# Fitting a nanobody to the surface of MsrB

This site on peptide methionine sulfoxide reductase MsrB mixes aromatic rings, charged side chains and exposed backbone. A binder must cover the rings without burying polar groups unpaired. Every structure and binding effect here was computed, not measured.

Target: MSNDLKNMSESYWKEKLTPEQYQVCRLKGTERPFTGELYYNHKEGTYQCVACGEPLFYSDNKYDSGCGWPSFDDPVNKSNVEFHEDNSHGMHRVEVTCKNCGSHLGHVFDDGPRDTTGQRYCINSVSLKFQPKDQK

Starting nanobody: QVQLVESGGGLVQPGGSLRLSCAASGFTFSDYYMSWVRQAPGEGFEWVSSIDSDGETYDGDSAKGRFTTSRDDAKNTLYLQMSNLQPEDTGVYYCATLDEDYDTQGRASWGQGTQVTVSS

Structure prediction before any mutation:
Amino acid sequence: MSNDLKNMSESYWKEKLTPEQYQVCRLKGTERPFTGELYYNHKEGTYQCVACGEPLFYSDNKYDSGCGWPSFDDPVNKSNVEFHEDNSHGMHRVEVTCKNCGSHLGHVFDDGPRDTTGQRYCINSVSLKFQPKDQK
Amino acid sequence: QVQLVESGGGLVQPGGSLRLSCAASGFTFSDYYMSWVRQAPGEGFEWVSSIDSDGETYDGDSAKGRFTTSRDDAKNTLYLQMSNLQPEDTGVYYCATLDEDYDTQGRASWGQGTQVTVSS
């Protein structure tokens, strides 16, 4: 997809996405903890942006954080995401968005696994779709 | 400081019933989002149900039609009433909680779990 996706109207996204996907990806909502299907997924593969298909996270970087949302210690490439300061809720956090389409994914924190990156990308399951590793 | 203690598990025959409790302390229970999550032997975790601070419930596929989640804010206790239990329901049942403002995506607190065994 071209960078033209950031120029699409919100009505385009509202028609393309389910209401829950739109609420999270475009309106920056947060899915209910523990309810996301991909929180529990342990299959090998790639997590793509649900809105545009951009590869965002590999299963190799997914870990069980216990926080209630899919958690990753690193994206496939930091250039596939964007980072924004988020001072809402009386806290300083770093929002993570898909660079290709601008969709909200979640936040990144410094309380991740010490033996890898130390980072926790806390990502809404609703913002992702899973492509299993199956090229055979 | 947050403490969650599950109880009420045990051995039950298929078709039987159990009521699980999760006693909470160290936080203002009525302000918290509560969940039941289970793990079968050798398996990953599975969402069972959740209840928000307003008492609205949200059920996973395994809970629909068989399990009822409730809370008693005066007793700081979360409940899971399970009926028509089957061997597939065997596992450790955990309660987990976050502040009602989970948009912050902070860490959840978990209990130690209670064992449910459904055996013919």
């Amino acid at each position: 997809m071209s960078n033209d996706l950031k120029n699409m109207s919100e009505s385009y996204w509202k028609e393309k996405l389910t209401p829950e996907q739109y609420q999270v990806c475009r309106l920056k909502g947060t899915e209910r903890p523990f309810t996301g299907e991909l929180y529990y997924n342990h299959k090998e593969g790639t997590y793509q942006c649900v809105a545009c298909g951009e590869p965002l996270f590999y299963s190799d970087n997914k870990y069980d954080s216990g926080c209630g949302w899919p958690s990753f210690d690193d994206p496939v490439n930091k250039s596939n995401v964007e980072f924004h300061e988020d001072n809402s809720h009386g806290m300083h956090r770093v929002e993570v968005t898909c660079k290709n389409c601008g969709s909200h994914l979640g936040h990144v924190f410094d309380d991740g696994p010490r033996d890898t990156t130390g980072q926790r990308y806390c990502i809404n399951s609703v913002s992702l779709k899973f492509q299993p590793k199956d090229q055979k | 400081q947050v403490q969650l203690v599950e109880s009420g598990g045990g051995l039950v025959q298929p078709g039987g019933s159990l009521r699980l409790s999760c006693a909470a302390s160290g936080f203002t229970f009525s302000d918290y989002y509560m969940s039941w999550v289970r793990q079968a032997p050798g398996e990953g975790f599975e969402w069972v149900s959740s209840i928000d601070s307003d008492g609205e419930t949200y059920d996973g596929d395994s809970a629909k039609g068989r399990f009822t989640t409730s809370r008693d804010d005066a007793k700081n206790t979360l409940y899971l009433q399970m009926s028509n239990l089957q061997p597939e329901d065997t596992g450790v049942y955990y309660c987990a909680t976050l502040d009602e403002d989970y948009d912050t995506q902070g860490r959840a607190s978990w209990g130690q779990g209670t064992q449910v065994t459904v055996s013919s």

Numbering is sequential along each chain, not by an antibody scheme. Substituted positions belong to the binder, and the residues they contact to the target.

## CDR3 and its flanking loops

The first design changed Y to D at position 58 in CDR2 and, in CDR3, Y to P at 102, Q to K at 105 and G to D at 106. Y58 had hydrogen-bonded to target R32, Y102 and Q105 had packed against W69, and G106 had grazed it. These substitutions produced a large predicted loss against the starting binder. No reliable pose emerged, leaving the cause unresolved.

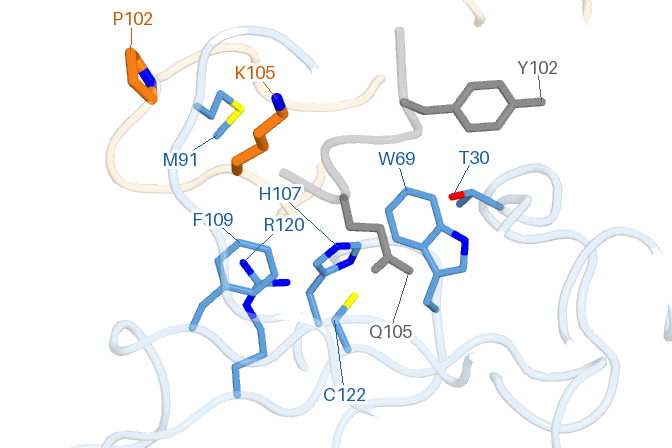
Q to K at 105 and Y to P at 102 on the earlier pose, near target T30, W69 and H107 (old side chains gray, new orange, target blue). In every panel, a dashed line is a polar contact in that particular model; the description keeps to bonds found in a majority of the models.

Next came S to G at position 50, L to I at 98, Y to F at 102 and D to S at 103. S50 had grazed target P33, L98 and Y102 had packed against it, and D103 had hydrogen-bonded to T30. Carrying these, the binder was impaired in predicted binding. The pose shifted and I98 met F34 and C67, but F102 lost steady contact and S103 only brushed T30, plausibly loosening the loop.

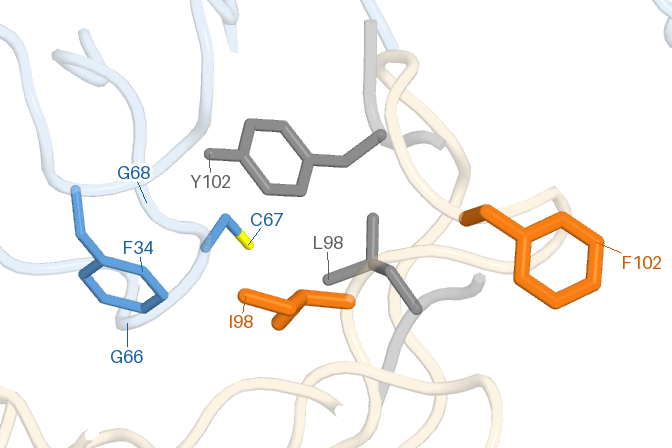
L to I at 98 and Y to F at 102 on the new pose, near target F34 and C67.

Another design changed Y to F at position 33 in CDR1 and R to Y at 107. Y33 had hydrogen-bonded to the target's P33 backbone, and R107 had salt-bridged D111. Predicted association was strongly disfavored relative to the starting binder. Both side chains lost the groups behind those interactions, but without a dependable pose neither could be blamed.

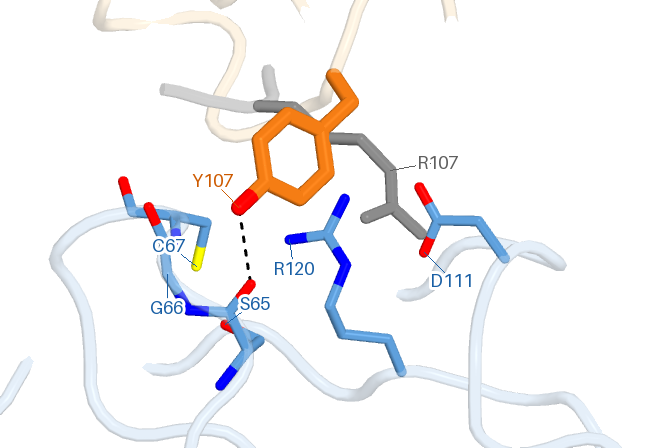
R to Y at 107, near target D111 and R120.

Y to S at position 102 came with G to Y at 106, where the old residues had covered target T30, R32, P33 and W69 and grazed C67, respectively. The variant was predicted to be far less able to bind. Its pose was uncertain; a ring replacing glycine may have crowded the loop.

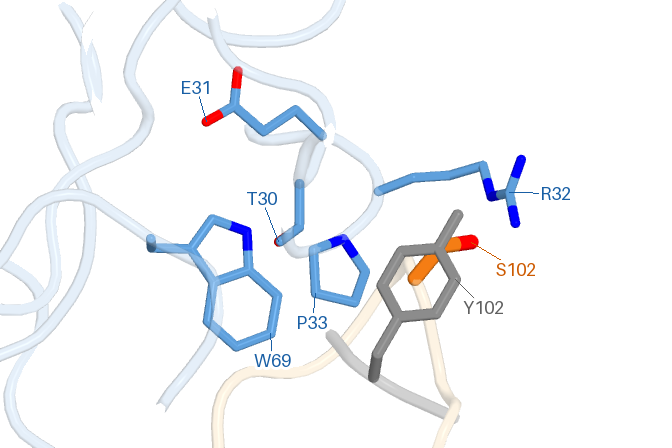
Y to S at 102, near target R32, P33 and W69.

T to D at position 104 accompanied A to I at 108. T104 had packed against target H89 and M91, and A108 against F34 and C67. The pair produced a predicted gain and was carried forward. In a shifted pose, D104 salt-bridged R93, while I108 packed against C67 and R120 and hydrogen-bonded to D111 through its backbone. Charge pairing or fuller packing could have helped.

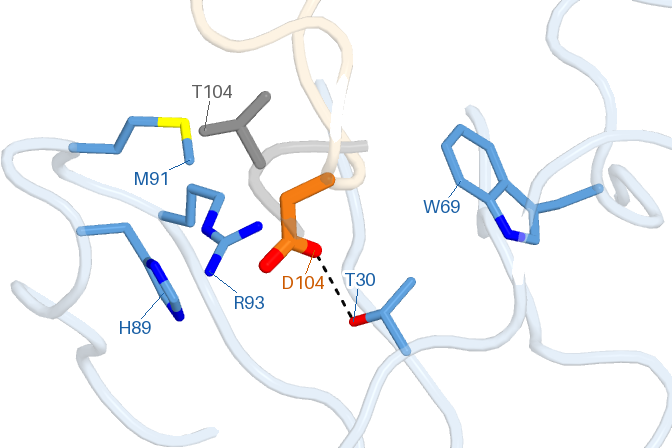
T to D at 104, near target T30 and R93.

## Around target F34 and G66

S to M at position 35 in CDR1 joined S to N at 50. In the best design so far, S35 hydrogen-bonded to the target's G66 backbone and S50 lay against F34. Carrying both, the binder was greatly impaired in predicted binding. No clear pose formed, perhaps because larger residues did not fit.

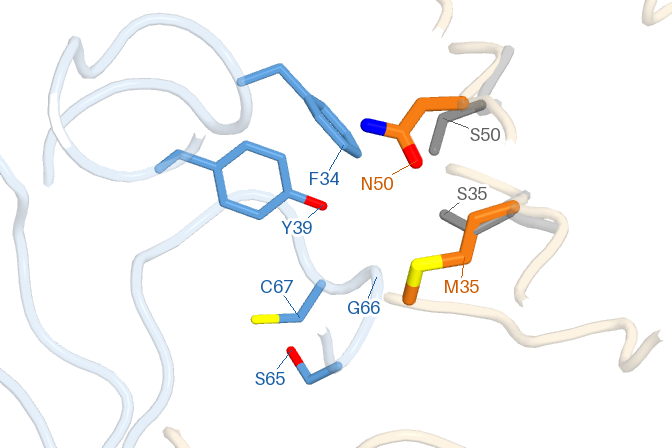
S to M at 35 and S to N at 50 on the earlier pose, near target F34 and G66.

The next design changed Y to H at position 32, Y to T at 33, E to G at 100 and G to A at 106. Y32 had lacked steady contact, Y33 had covered target P33, F34 and C67, E100 had touched M91, and the G106 backbone had bonded to R120. Predicted association was favored over the best design so far, and all were kept. T33 retained F34, A106 retained the bond, and H32 and G100 made no steady contact. These contacts did not explain the gain.

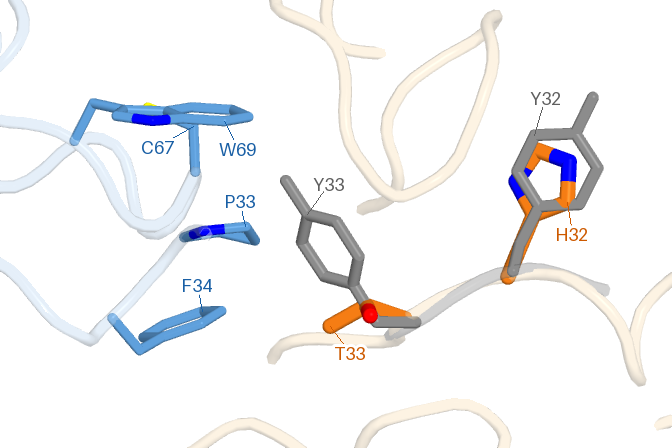
Y to T at 33 and Y to H at 32, with target P33, F34 and C67.

S to Y at position 35 and D to H at 103 replaced the partners of the target's G66 backbone and R32 charge. The variant was predicted to be less able to bind. Y35 reached the C67 backbone, but H103 merely brushed T30, and the binder's framework W47 left F34 and Y40. The lost salt bridge and packing probably outweighed the new bond.

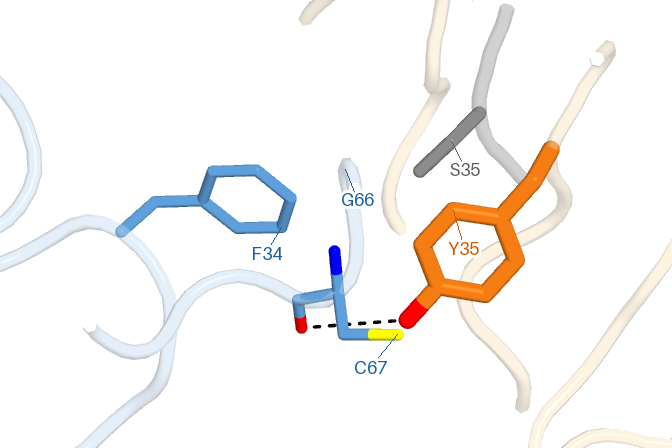
S to Y at 35, near target F34, G66 and C67.

Then came S to V at position 35, Y to I at 58, D to S at 104 and I to N at 108. The old residues had contacted target G66, F34, R93 and R120, respectively. The substitutions produced a large predicted loss. No trustworthy pose remained, possibly because polar bonds and packing were removed together.

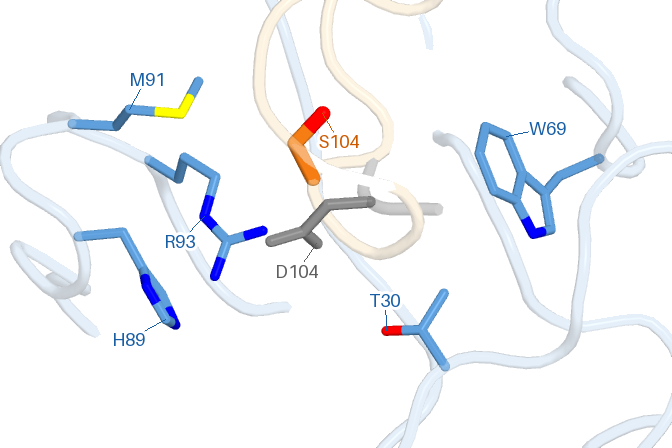
D to S at 104, near target H89 and R93.

## Target W69 and the surrounding surface

L to N at position 98 accompanied Q to P at 105. Both old residues had packed against target W69, and Q105 had hydrogen-bonded to R93, H107 and C122. Carrying these, the binder was severely impaired in predicted binding. The pose was unresolved, but proline lacks both a side-chain amide and a backbone NH, and asparagine covers a ring poorly.

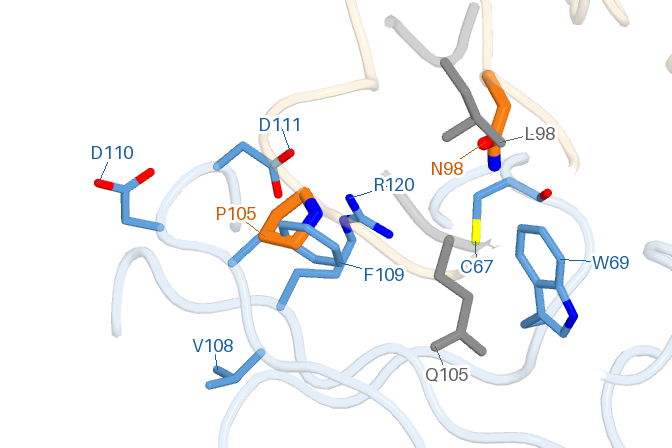
Q to P at 105 and L to N at 98 on the earlier pose, near target W69 and F109.

Another design changed Y to V at position 58, Q to N at 105, R to W at 107 and I to Y at 108. The old residues had engaged target F34, H107, D110 and R120, respectively. Predicted association was strongly disfavored relative to the best design so far. No credible pose emerged; a shorter amide or crowding by new rings could have contributed.

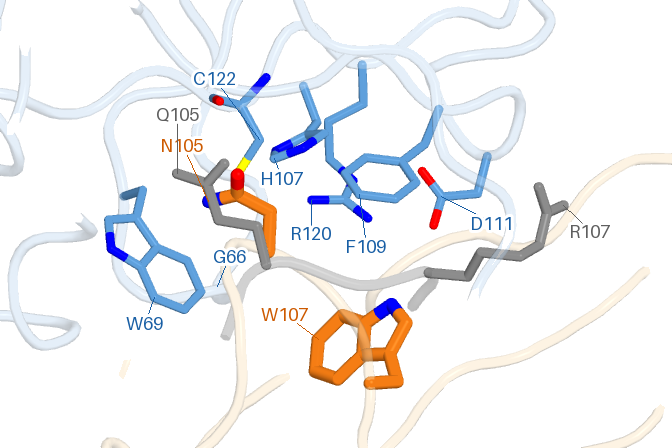
Q to N at 105 and R to W at 107, near target H107, F109 and D111.

S to Y at position 35 returned with Y to W at 58, replacing contacts with target G66 and F34. The variant was predicted to be much less able to bind. Y35 packed against G66 and C67 without the hydrogen bond, and W58 still met F34. The binder's T33 lost F34 and its W47 lost Y40, suggesting that bulk displaced neighboring contacts.

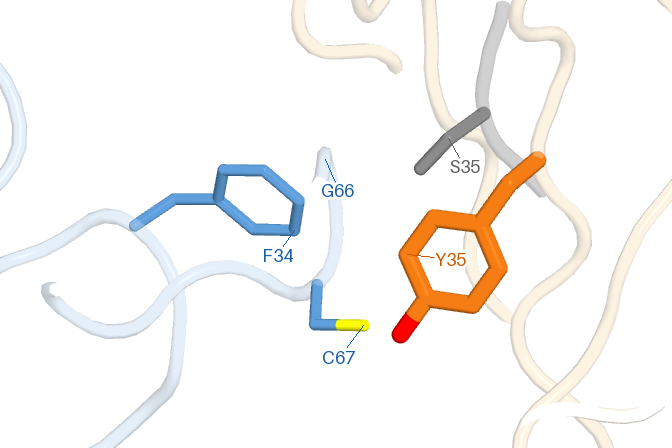
S to Y at 35, beside target F34, G66 and C67.

## CDR3 between target M91 and R120

Y to E at position 102 came with R to S at 107. Y102 had packed against target P33, and R107 had touched F109 and salt-bridged D110. The pair produced a predicted gain and was carried forward. Both new residues only skimmed the target. Removing positive charge near target R120 may have helped, though neither substitution was tested alone.

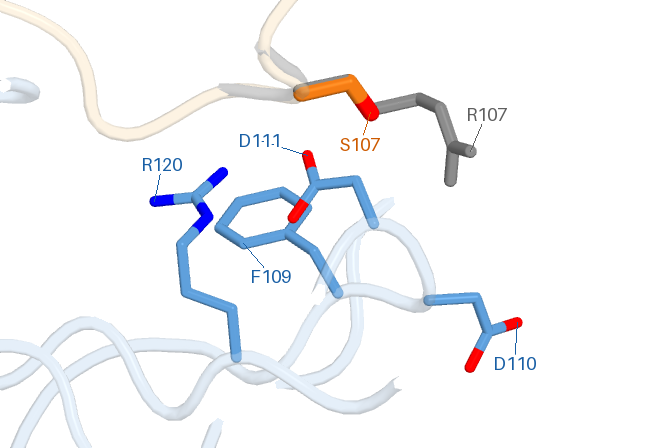
R to S at 107, near target F109, D110 and R120.

D to E at position 104 joined S to T at 107. D104 now rested against target M91, and S107 skimmed F109, D111 and R120. Carrying both, the binder was essentially unchanged in predicted binding, and neither was kept. E104 bonded to H89 and salt-bridged R93, while T107 touched D111. Ordering a longer side chain may have offset these additions.

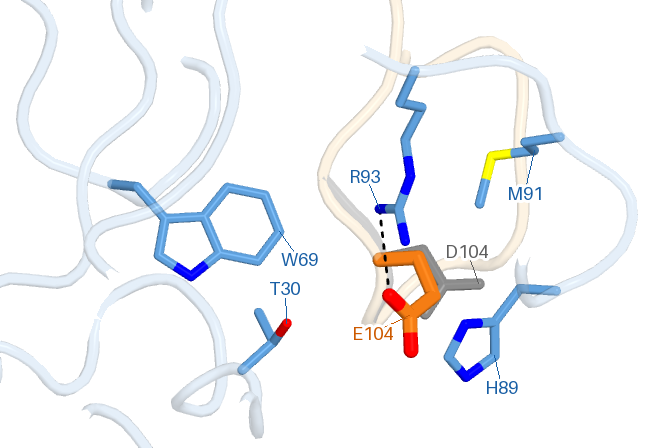
D to E at 104, near target H89, M91 and R93.

L to I at position 98 and Q to W at 105 replaced residues lying against target W69, the glutamine also bonding to H107, C122 and N124. Predicted association was strongly disfavored relative to the best design so far. No dependable pose formed; tryptophan probably could not reproduce the amide's bonds.

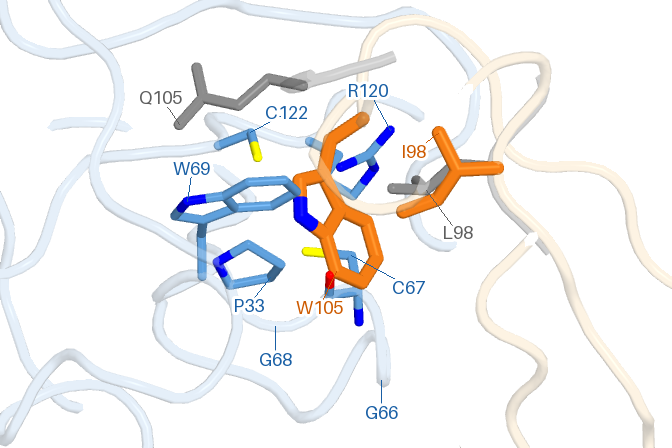
Q to W at 105 and L to I at 98 on the earlier pose, near target W69 and C122.

D to N at position 104 accompanied A to R at 106. D104 had touched target M91, and the A106 backbone had bonded to R120. The variant was predicted to be less able to bind. Both contacts survived and R106 also reached M91, so added positive charge near target R93 and R120 was a plausible cause.

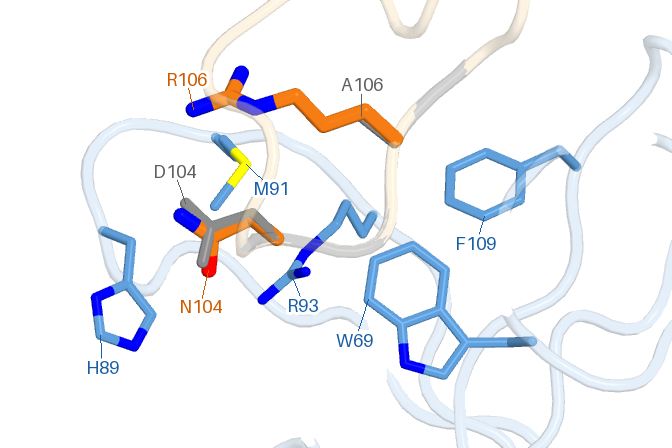
A to R at 106 and D to N at 104, near target M91 and R93.

Q to L at position 105 came with S to P at 107. Q105 had bonded to target H107, C122 and N124, while S107 had grazed F109. The pair produced a predicted loss. L105 kept the packing and its backbone bond to R93, and P107 met F109. The side-chain hydrogen bonds vanished, suggesting that filling the space was insufficient.

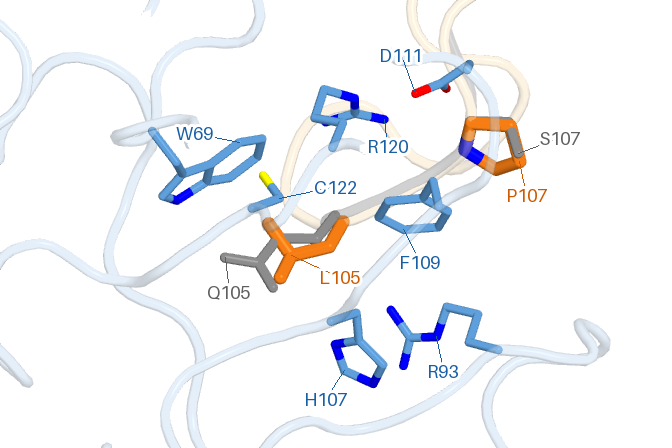
Q to L at 105 and S to P at 107, near target W69, H107 and F109.

A further design changed S to H at position 35, S to W at 50, Q to I at 105 and A to W at 106. The old residues had contacted target G66, F34, H107 and R120, respectively. Carrying these, the binder was greatly impaired in predicted binding. No reliable pose emerged, plausibly through crowding and lost hydrogen bonds.

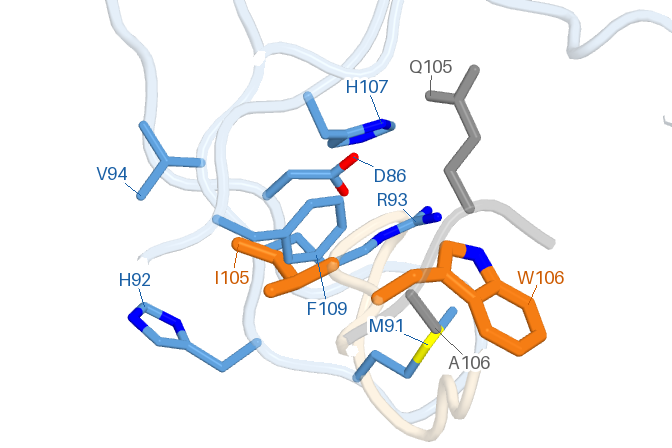
Q to I at 105 and A to W at 106 on the earlier pose, near target M91, R93 and H107.

## The whole interface

The best design combined H32, T33, G100, E102, D104, A106, S107 and I108. It was predicted to bind far better than the starting nanobody, with a confidently modelled interface.

Its sequence: QVQLVESGGGLVQPGGSLRLSCAASGFTFSDHTMSWVRQAPGEGFEWVSSIDSDGETYDGDSAKGRFTTSRDDAKNTLYLQMSNLQPEDTGVYYCATLDGDEDDQASISWGQGTQVTVSS

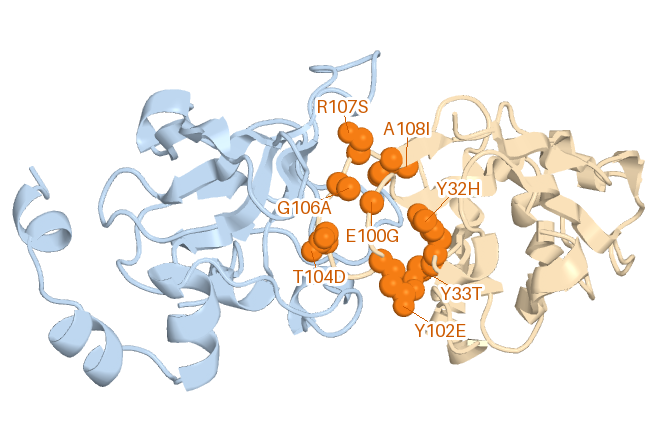
The final complex, with the target pale blue, the binder pale orange and changed side chains as orange spheres.

The predictions favor glutamine at binder position 105, packed among target T30, W69, F109 and C122 and hydrogen-bonded to H107, C122 and N124. They favor L98 against target W69, with T33, W47, S50 and Y58 gathered around target F34, and a small serine at 35 bonding to the G66 backbone. Acidic residues suit 103, opposite target R32, and 104, near M91 and R93. Small residues suit 106 and 107, and isoleucine at 108 packs against target R120, with the backbones of 106 and 108 bonding to R120 and D111.

The predictions disfavor replacing Q105, adding bulk at 35, 50 or 106, and placing rings at 107. Because substitutions always came in groups, these preferences remain inferences about individual positions.